# Mutations in a minibinder against a DNA methyltransferase domain

The target is the DNA binding domain of 6-O-methylguanine DNA methyltransferase from Micrococcaceae.

Target sequence: MRTEYVEAVLALARLIPPGRVLAYGDLAELLGVGGPRQIGAVMSRYGSSVPWWRVLRASGQPPRCHEGRAREHYLAEDTPLHRGGEDAAECRVRMAAARWQPDDAAWDRIARLARQAAGTADVGSAPAVRGDEGNVSAP

Starting binder sequence: QREARGGLSNREWFEATRDFRHRISAAVVATERRTGVEFDWEDEYARAEYGLTASELAALVLAAQ

Predicted complex (target, then binder):
């Protein structure tokens, strides 16, 4: 996987404000290249250093195998959550309220990242991408 | 790239499809609560990547039961 793509995905994840979220497919749409599976692979492999809990499933469920840690972050950031009192305390983000709508300044940054992800800015760049600690969604 | 989006920029496409993506999320939650069927993010995004309308995606979600 190209280093420029990985870096663009991680940088995009860092742009998401506290209390806001995007689905994996939303990141793919913002970059205009790749699909949600490629986003998920980047997040699983390299996402430990970014606010990974802000990138989740379109259902509002957090990344698999990290639900408890994600929940702690959502509570700390006042991320809008569905009420879970009826069911076992599974965390689900209220996507209609929490989904990030970028402002003009953020769109300028996103446009640059989209060009980087497409590879229109450079060729033959840095060879290595650091290893990851494990999967964000394993089972 | 842009050809799949009718010539719209990424921003134009993302903003034009905002309500559609919200409808997908709502339909998934409602269907899971009603039926107990969980959706894999891969299935959900594969359908979204094909440019389906909210009605078309909801029909596919319901048909998966």
């Amino acid at each position: 996987m190209r280093t420029e793509y990985v870096e663009a995905v991680l940088a995009l994840a860092r742009l998401i404000p506290p209390g806001r979220v995007l689905a994996y497919g939303d990141l793919a749409e913002l970059l205009g290249v790749g699909g949600p599976r490629q986003i998920g692979a980047v997040m699983s492999r390299y996402g430990s250093s970014v606010p990974w809990w802000r990138v989740l499933r379109a259902s509002g469920q957090p990344p698999r195998c990290h639900e408890g840690r994600a929940r702690e972050h959502y509570l700390a950031e006042d991320t809008p959550l569905h009420r879970g009192g009826e069911d076992a305390a599974e965390c689900r983000v209220r996507m209609a309220a929490a989904r990030w709508q970028p402002d003009d300044a953020a769109w300028d940054r996103i446009a640059r990242l989209a060009r980087q992800a497409a590879g229109t800015a450079d060729v033959g760049s840095a060879p290595a991408v650091r290893g990851d600690e494990g999967n964000v969604s394993a089972p | 790239q842009r050809e799949a989006r009718g010539g719209l920029s990424n921003r134009e496409w993302f903003e034009a499809t905002r309500d559609f993506r919200h409808r997908i999320s709502a339909a998934v939650v409602a269907t899971e609560r009603r039926t107990g069927v969980e959706f894999d993010w891969e299935d959900e995004y594969a359908r979204a990547e094909y440019g389906l309308t909210a009605s078309e995606l909801a029909a596919l979600v319901l048909a998966a039961q």

All structures and outcomes here come from comparing computed models, and none is measured.

1. R47E reverses the charge of binder Arg47, in helix 2, which has no stable target contact. The variant is predicted to match the starting design, which remains the running best. The binder shifts, and Glu47 only grazes target Arg37, probably too lightly for the opposite charges to matter.

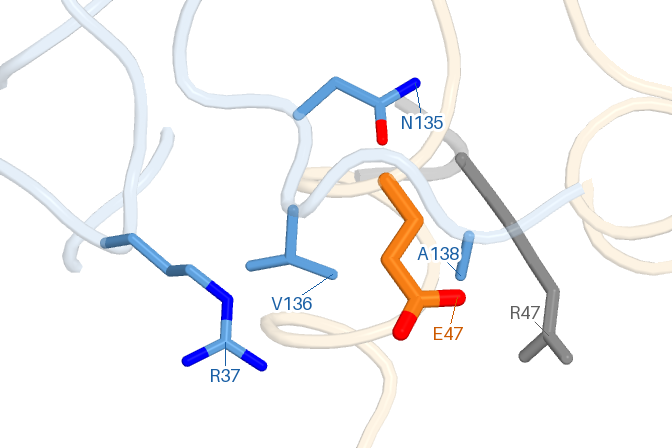
R47E near target Arg37, with the old binder laid onto the new pose; the old side chain is gray, the new one orange and target residues blue. Here and below, any dashes link polar atoms that lie close in one sampled model; the text counts only contacts that most of the models share.

2. W41Q replaces binder Trp41, a loop residue lying against target Arg57. The predicted result is a large improvement, and this variant becomes the running best. In a shifted pose, Gln41 rests on target Pro36, while binder Asp40 gains a salt bridge to target Arg57 and a backbone hydrogen bond to target Ala58. Removing the bulky ring may let the loop settle, outweighing a lost hydrogen bond between binder Glu15 and target Trp107.

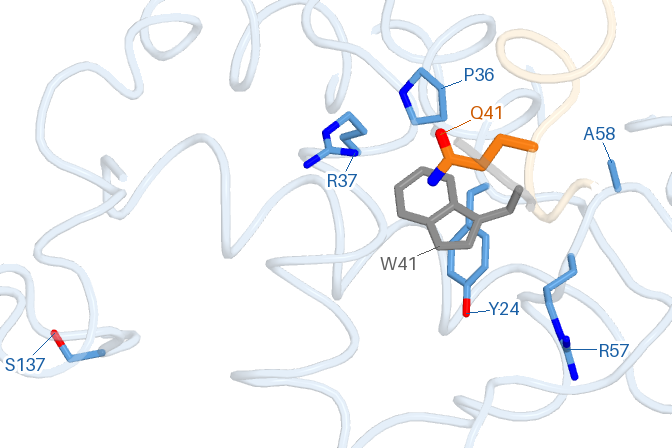
W41Q with target Tyr24, Pro36, Arg37, Arg57 and Ala58.

3. Q1V, R11Y, E32N and E42S come together. Binder Gln1 brushes target Ala118, while binder Arg11, Glu32 and Glu42 form salt bridges with target Asp104, Arg92 and Arg99, respectively. Predicted affinity is far lower than for the running best. The variant cannot be placed reliably, so the loss of charge pairs is only a plausible cause.

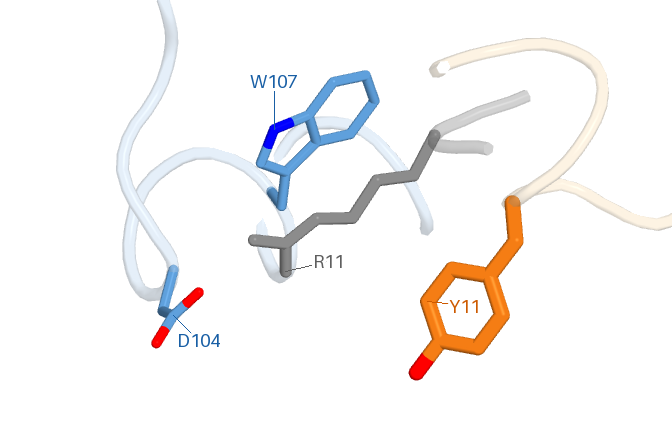
R11Y laid onto the earlier pose, with target Asp104 and Trp107.

4. S55D alters binder Ser55 in helix 3, which hydrogen-bonds to target Glu29. The models give a much worse binder. Asp55 holds no contact, the pose moves, and binder Asp40 loses target Arg57 and Ala58. A carboxylate cannot donate the hydroxyl's hydrogen bond and probably repels the glutamate.

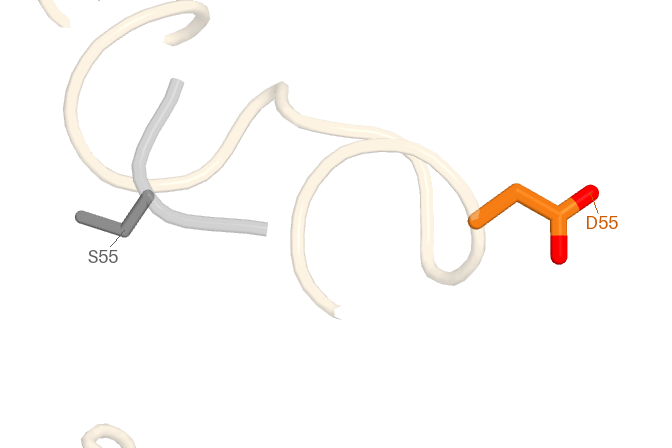
S55D, with the old binder laid onto the new pose.

5. R11D, F14L, E38K and D40R span helix 1 and the following loop. Binder Arg11 pairs with target Asp104, and binder Phe14 lies against target Asp26, Glu29, Leu30 and Trp107. Binder Glu38 and Asp40 pair with target Arg64, the latter also with target Arg57. Under these mutations, predicted affinity falls steeply. No dependable pose emerges, perhaps because the charge reversals turn attraction into repulsion.

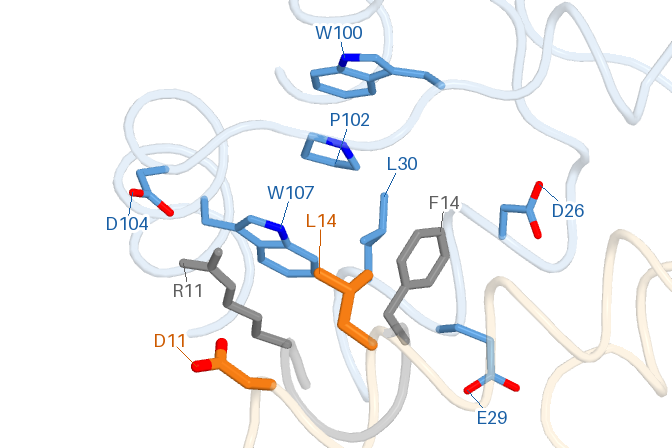
F14L and R11D laid onto the earlier pose, with target Leu30, Asp104 and Trp107.

6. R11L, F14M, S25T and E42P are combined. Binder Arg11 and Phe14 both lean on target Trp107, while binder Ser25 and Glu42 each contact target Ala58 and Arg99. The variant is predicted to underperform the running best by a wide margin. Its placement is uncertain; lost polar contacts, a missing aromatic ring or proline in helix 2 could each contribute.

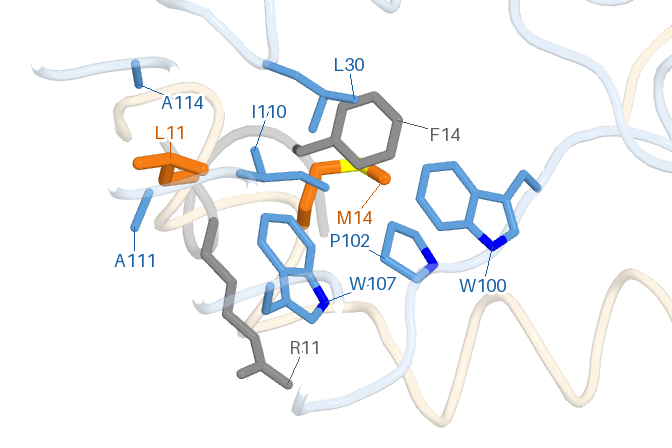
F14M and R11L with target Leu30, Trp100 and Trp107.

7. E38Q, D40E, Q41G and E42K change the stretch entering helix 2. Binder Glu38, Asp40 and Glu42 pair with target arginines, and binder Gln41 touches target Pro36. In sum, the prediction is a large setback. The binder moves: Gln38 skims target Arg57 and Gln61, binder Glu40 and Gly41 have no lasting partners, and binder Lys42 pairs with target Glu29, which loses binder Ser55. Reduced negative charge may unseat this stretch, though no mutation is isolated.

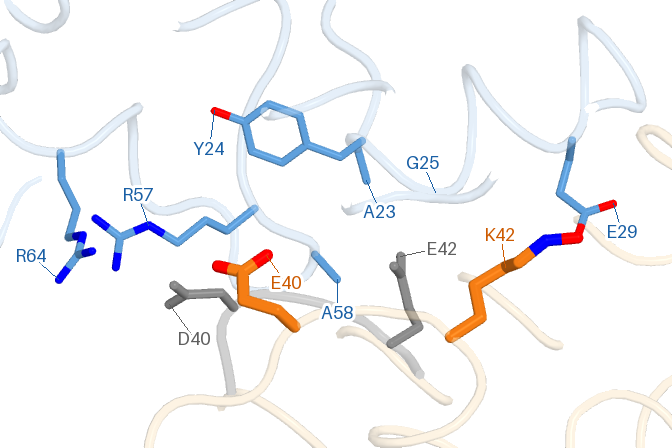
E42K and D40E with target Glu29, Arg57, Ala58 and Arg64.

8. F39Y adds a hydroxyl to binder Phe39, a loop residue without a regular target partner. Computed affinity is similar to that of the running best, and the mutation is not kept. Tyr39 just reaches target Ala58, apparently adding little.

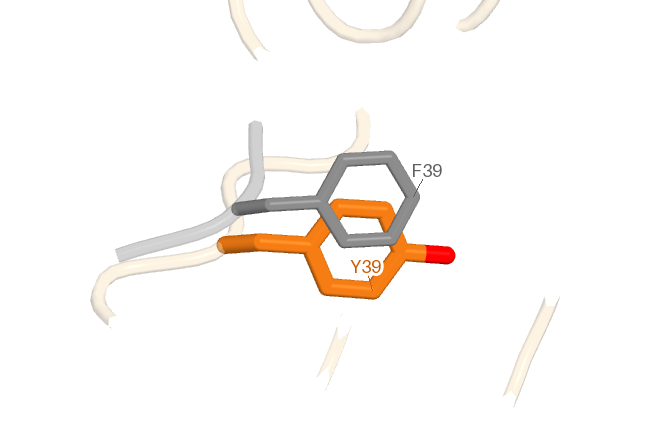
F39Y in the binder's loop.

9. S25L replaces binder Ser25 in helix 1, which touches target Met95 and hydrogen-bonds to target Arg99 and the backbone of target Ala58. The prediction is a far worse binder, with no trustworthy pose. Leucine's side chain cannot make those bonds and is probably too large for the space.

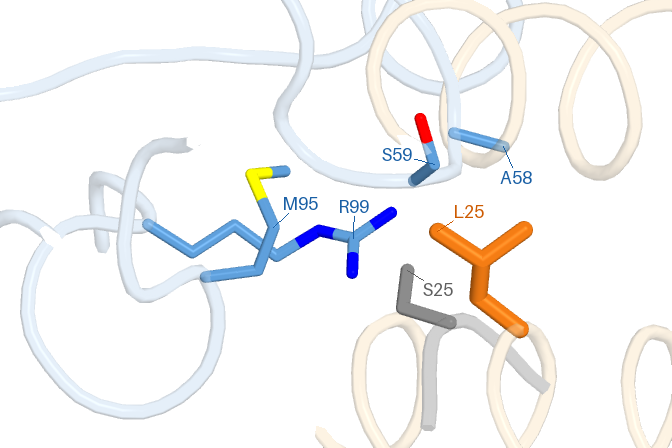
S25L laid onto the earlier pose, with target Ala58, Ser59, Met95 and Arg99.

10. Q41D puts an acid in place of binder Gln41, which rests on target Pro36. Under Q41D, predicted affinity rises sharply, giving a new running best. Asp41 keeps that contact, and binder Glu42 gains a hydrogen bond to the backbone of target Gly25, although binder Glu32 and Asp40 lose salt bridges to target Arg92 and Arg57. A short acid may suit the positive charge of nearby target Arg37 and help stabilize the start of helix 2.

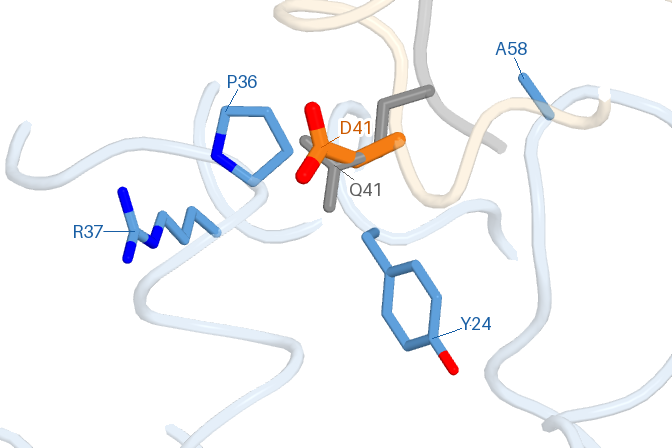
Q41D with target Tyr24, Pro36, Arg37 and Ala58.

11. E42Y replaces binder Glu42, which bonds to the backbone of target Gly25 and touches target Ala58. The variant is expected to underperform the running best. Tyr42 lies against target Ala23 and Ala58 without the Gly25 bond. That loss seems to outweigh the new packing and the contacts recovered by binder Glu32 and Asp40.

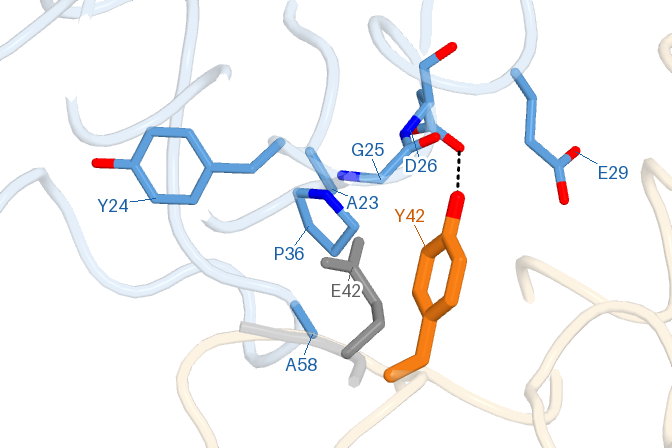
E42Y with target Ala23, Gly25 and Ala58.

12. R47E returns, now alongside binder Asp41, with binder Arg47 still lacking a target partner. It amounts to a neutral change in the models and is not kept. Glu47 also finds no partner, which probably explains the indifference to charge.

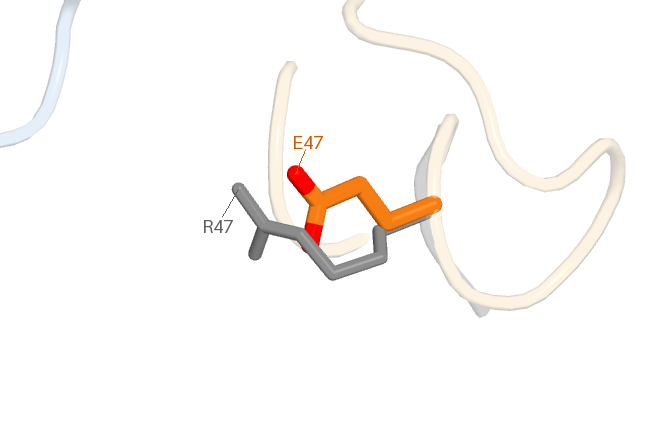
R47E in the binder's helix 2.

13. R11L, R21F, H22I and D43S are made together. Binder Arg11 and Arg21 pair with target Asp104 and Asp26, binder His22 hydrogen-bonds to target Arg99, and binder Asp43 touches target Pro36. Modelled affinity is far lower than for the running best. No reliable pose is found; plausibly, hydrophobic side chains on helix 1 leave those target charges unsatisfied.

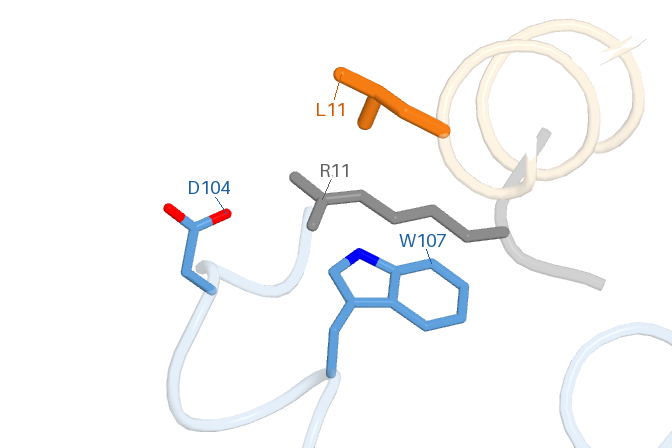
R11L laid onto the earlier pose, with target Asp104 and Trp107.

14. A54S adds a hydroxyl to binder Ala54 in helix 3, which makes no persistent target contact. No real change in binding is predicted, and the running best stands. Ser54 stays unengaged, while binder Ser55 regains its bond to target Glu29 and binder Arg18 leaves target Gln101, apparently with little net effect.

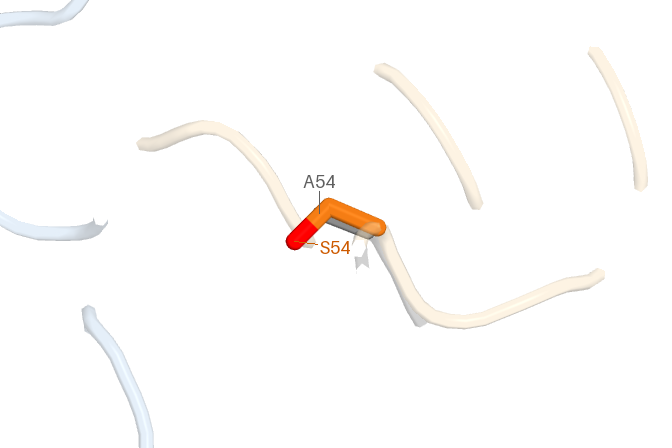
A54S in the binder's helix 3.

15. V28L lengthens binder Val28 in helix 1, which sits against target Ser59. With this mutation, predicted affinity goes down. Leu28 merely brushes target Ala58 and Ser59, and binder Glu38 and Glu42 lose their bonds to target Arg57 and Gly25. The longer side chain probably disturbs a close fit.

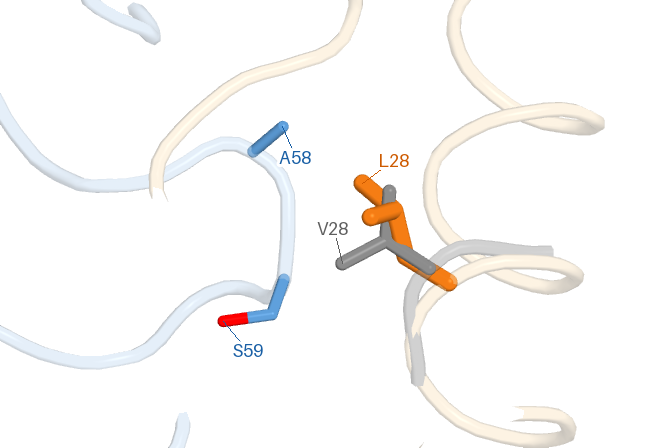
V28L with target Ala58 and Ser59.

16. R5Q, I24L, R47E and A54S are combined. Binder Arg5, in the opening loop, forms a salt bridge and a hydrogen bond with target Glu29; binder Ile24, Arg47 and Ala54 have no settled target contacts. The variant is predicted to outperform the running best and replaces it. Of the new residues, only Glu47 engages, pairing with target Arg37. Binder Glu38, Asp40 and Glu42 add contacts with target Gln61, Arg64 and Pro36, while binder His22 loses its bond to target Arg99. Better seating of the acidic stretch may explain the gain, but R47E and A54S were each neutral alone, and no single mutation can be credited.

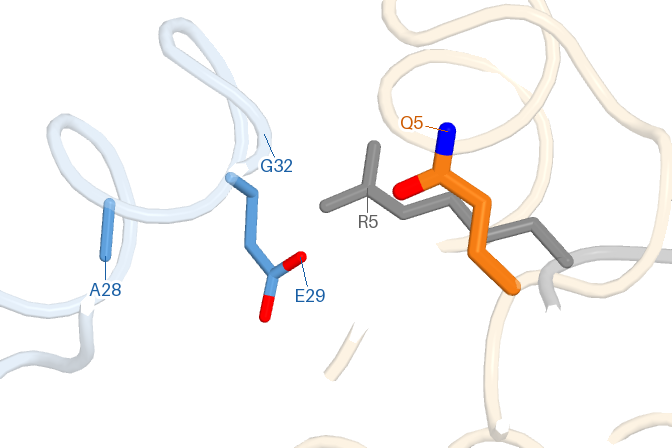
R5Q with target Ala28, Glu29 and Gly32.

17. N10G, F14V, D40L and D43L alter helix 1 and the acidic stretch. Binder Asn10 bonds to the backbone of target Leu31, binder Phe14 covers target Asp26, Leu30 and Trp107, and binder Asp40 and Asp43 meet target Arg64 and Pro36. The computed outcome is a large setback. In a shifted pose, binder Gly10, Val14 and Leu43 make only glancing contacts, while Leu40 lies against target Tyr24, Pro36, Arg37 and Val136. This packing seemingly cannot replace the lost aromatic and polar contacts.

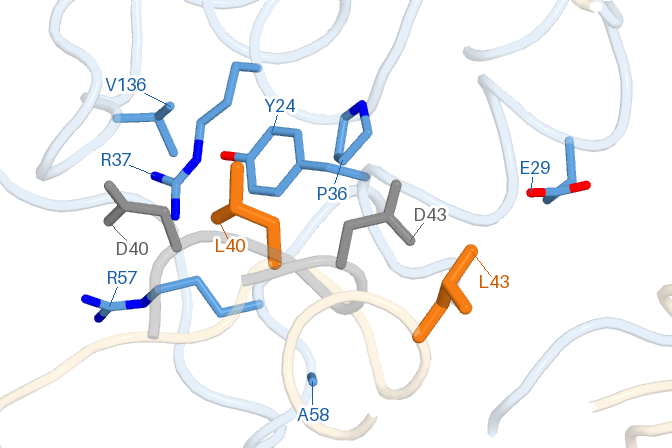
D40L and D43L with target Tyr24, Glu29, Pro36 and Arg37, the old binder laid onto the new pose.

18. V28M puts a long, flexible side chain where binder Val28 meets target Ser59. Predicted affinity is far lower than for the running best. Met28 scarcely touches target Ala58 and Ser59, binder Asn10 loses target Leu31, and binder Arg21 trades its bonds to target Asp26 and Arg99 for one to target Glu29. As with leucine, extra length probably spoils the fit of helix 1.

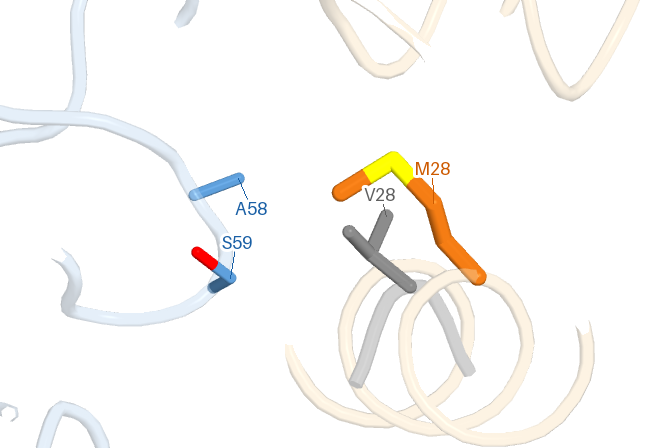
V28M with target Ala58 and Ser59.

19. Q1M, N10P, E38T and S55D come together. Binder Gln1 has no fixed partner, binder Asn10 and Ser55 bond to target Leu31 and Glu29, and binder Glu38 engages target Arg57, Gln61 and Arg64. The models indicate a much worse binder. Its Met1 and Pro10 touch the target only lightly, Asp55 is unengaged, and Thr38 has just a hydrogen bond to target Arg64. S55D was damaging alone earlier, and the lost salt bridges may add to the cost.

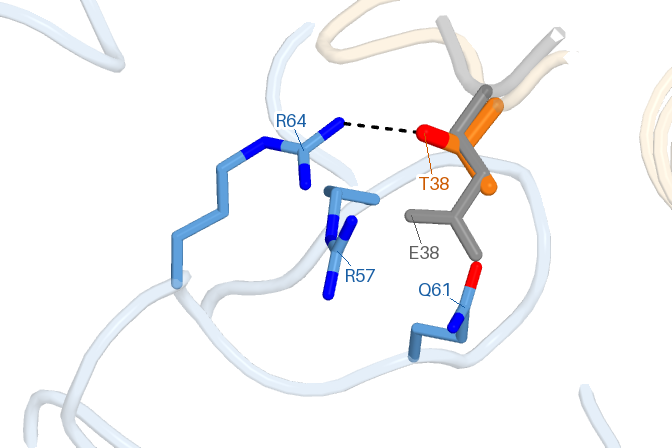
E38T with target Arg57, Gln61 and Arg64.

The overall best is variant 16, which carries R5Q, I24L, W41D, R47E and A54S relative to the start. It is predicted to bind far better than the starting design, and its interface is modelled with confidence.

Final binder sequence: QREAQGGLSNREWFEATRDFRHRLSAAVVATERRTGVEFDDEDEYAEAEYGLTSSELAALVLAAQ

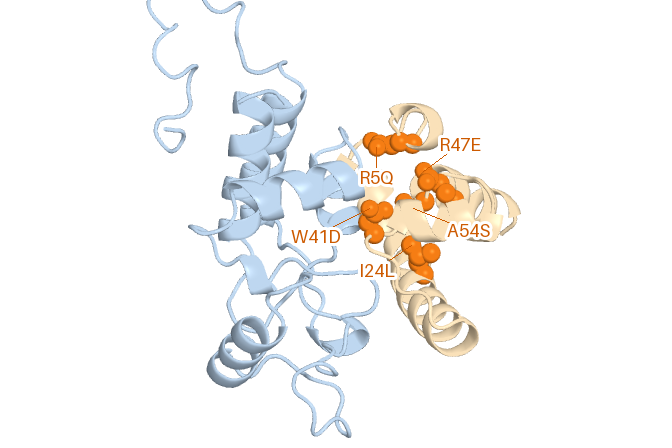
The whole final complex, with the target pale blue, the binder pale orange and side chains that differ from the start as orange spheres.

The predictions favor an acidic binder stretch facing target Pro36, Arg37, Arg57 and Arg64. The clearest evidence is at binder position 41, where glutamine beats tryptophan and aspartate beats glutamine. In the final model, binder Asp41 and Glu47 pair with target Arg37, and binder Glu38 and Asp40 with target Arg64. Binder position 42 does better with glutamate, which bonds to the target backbone, than with tyrosine.

Along binder helix 1, the models favor a small, polar Ser25 and a compact Val28 beside target Ala58 and Ser59. Binder Phe14 supplies an aromatic ring against target Leu30 and Trp107, binder Arg11 and Arg21 complement target Asp104 and Asp26, and binder Asn10 bonds to the target backbone, although these residues were changed only in groups.

The predictions disfavor longer hydrophobic side chains at binder positions 25 and 28, aspartate in place of binder Ser55 near target Glu29, and combinations that remove several charged or polar contacts at once.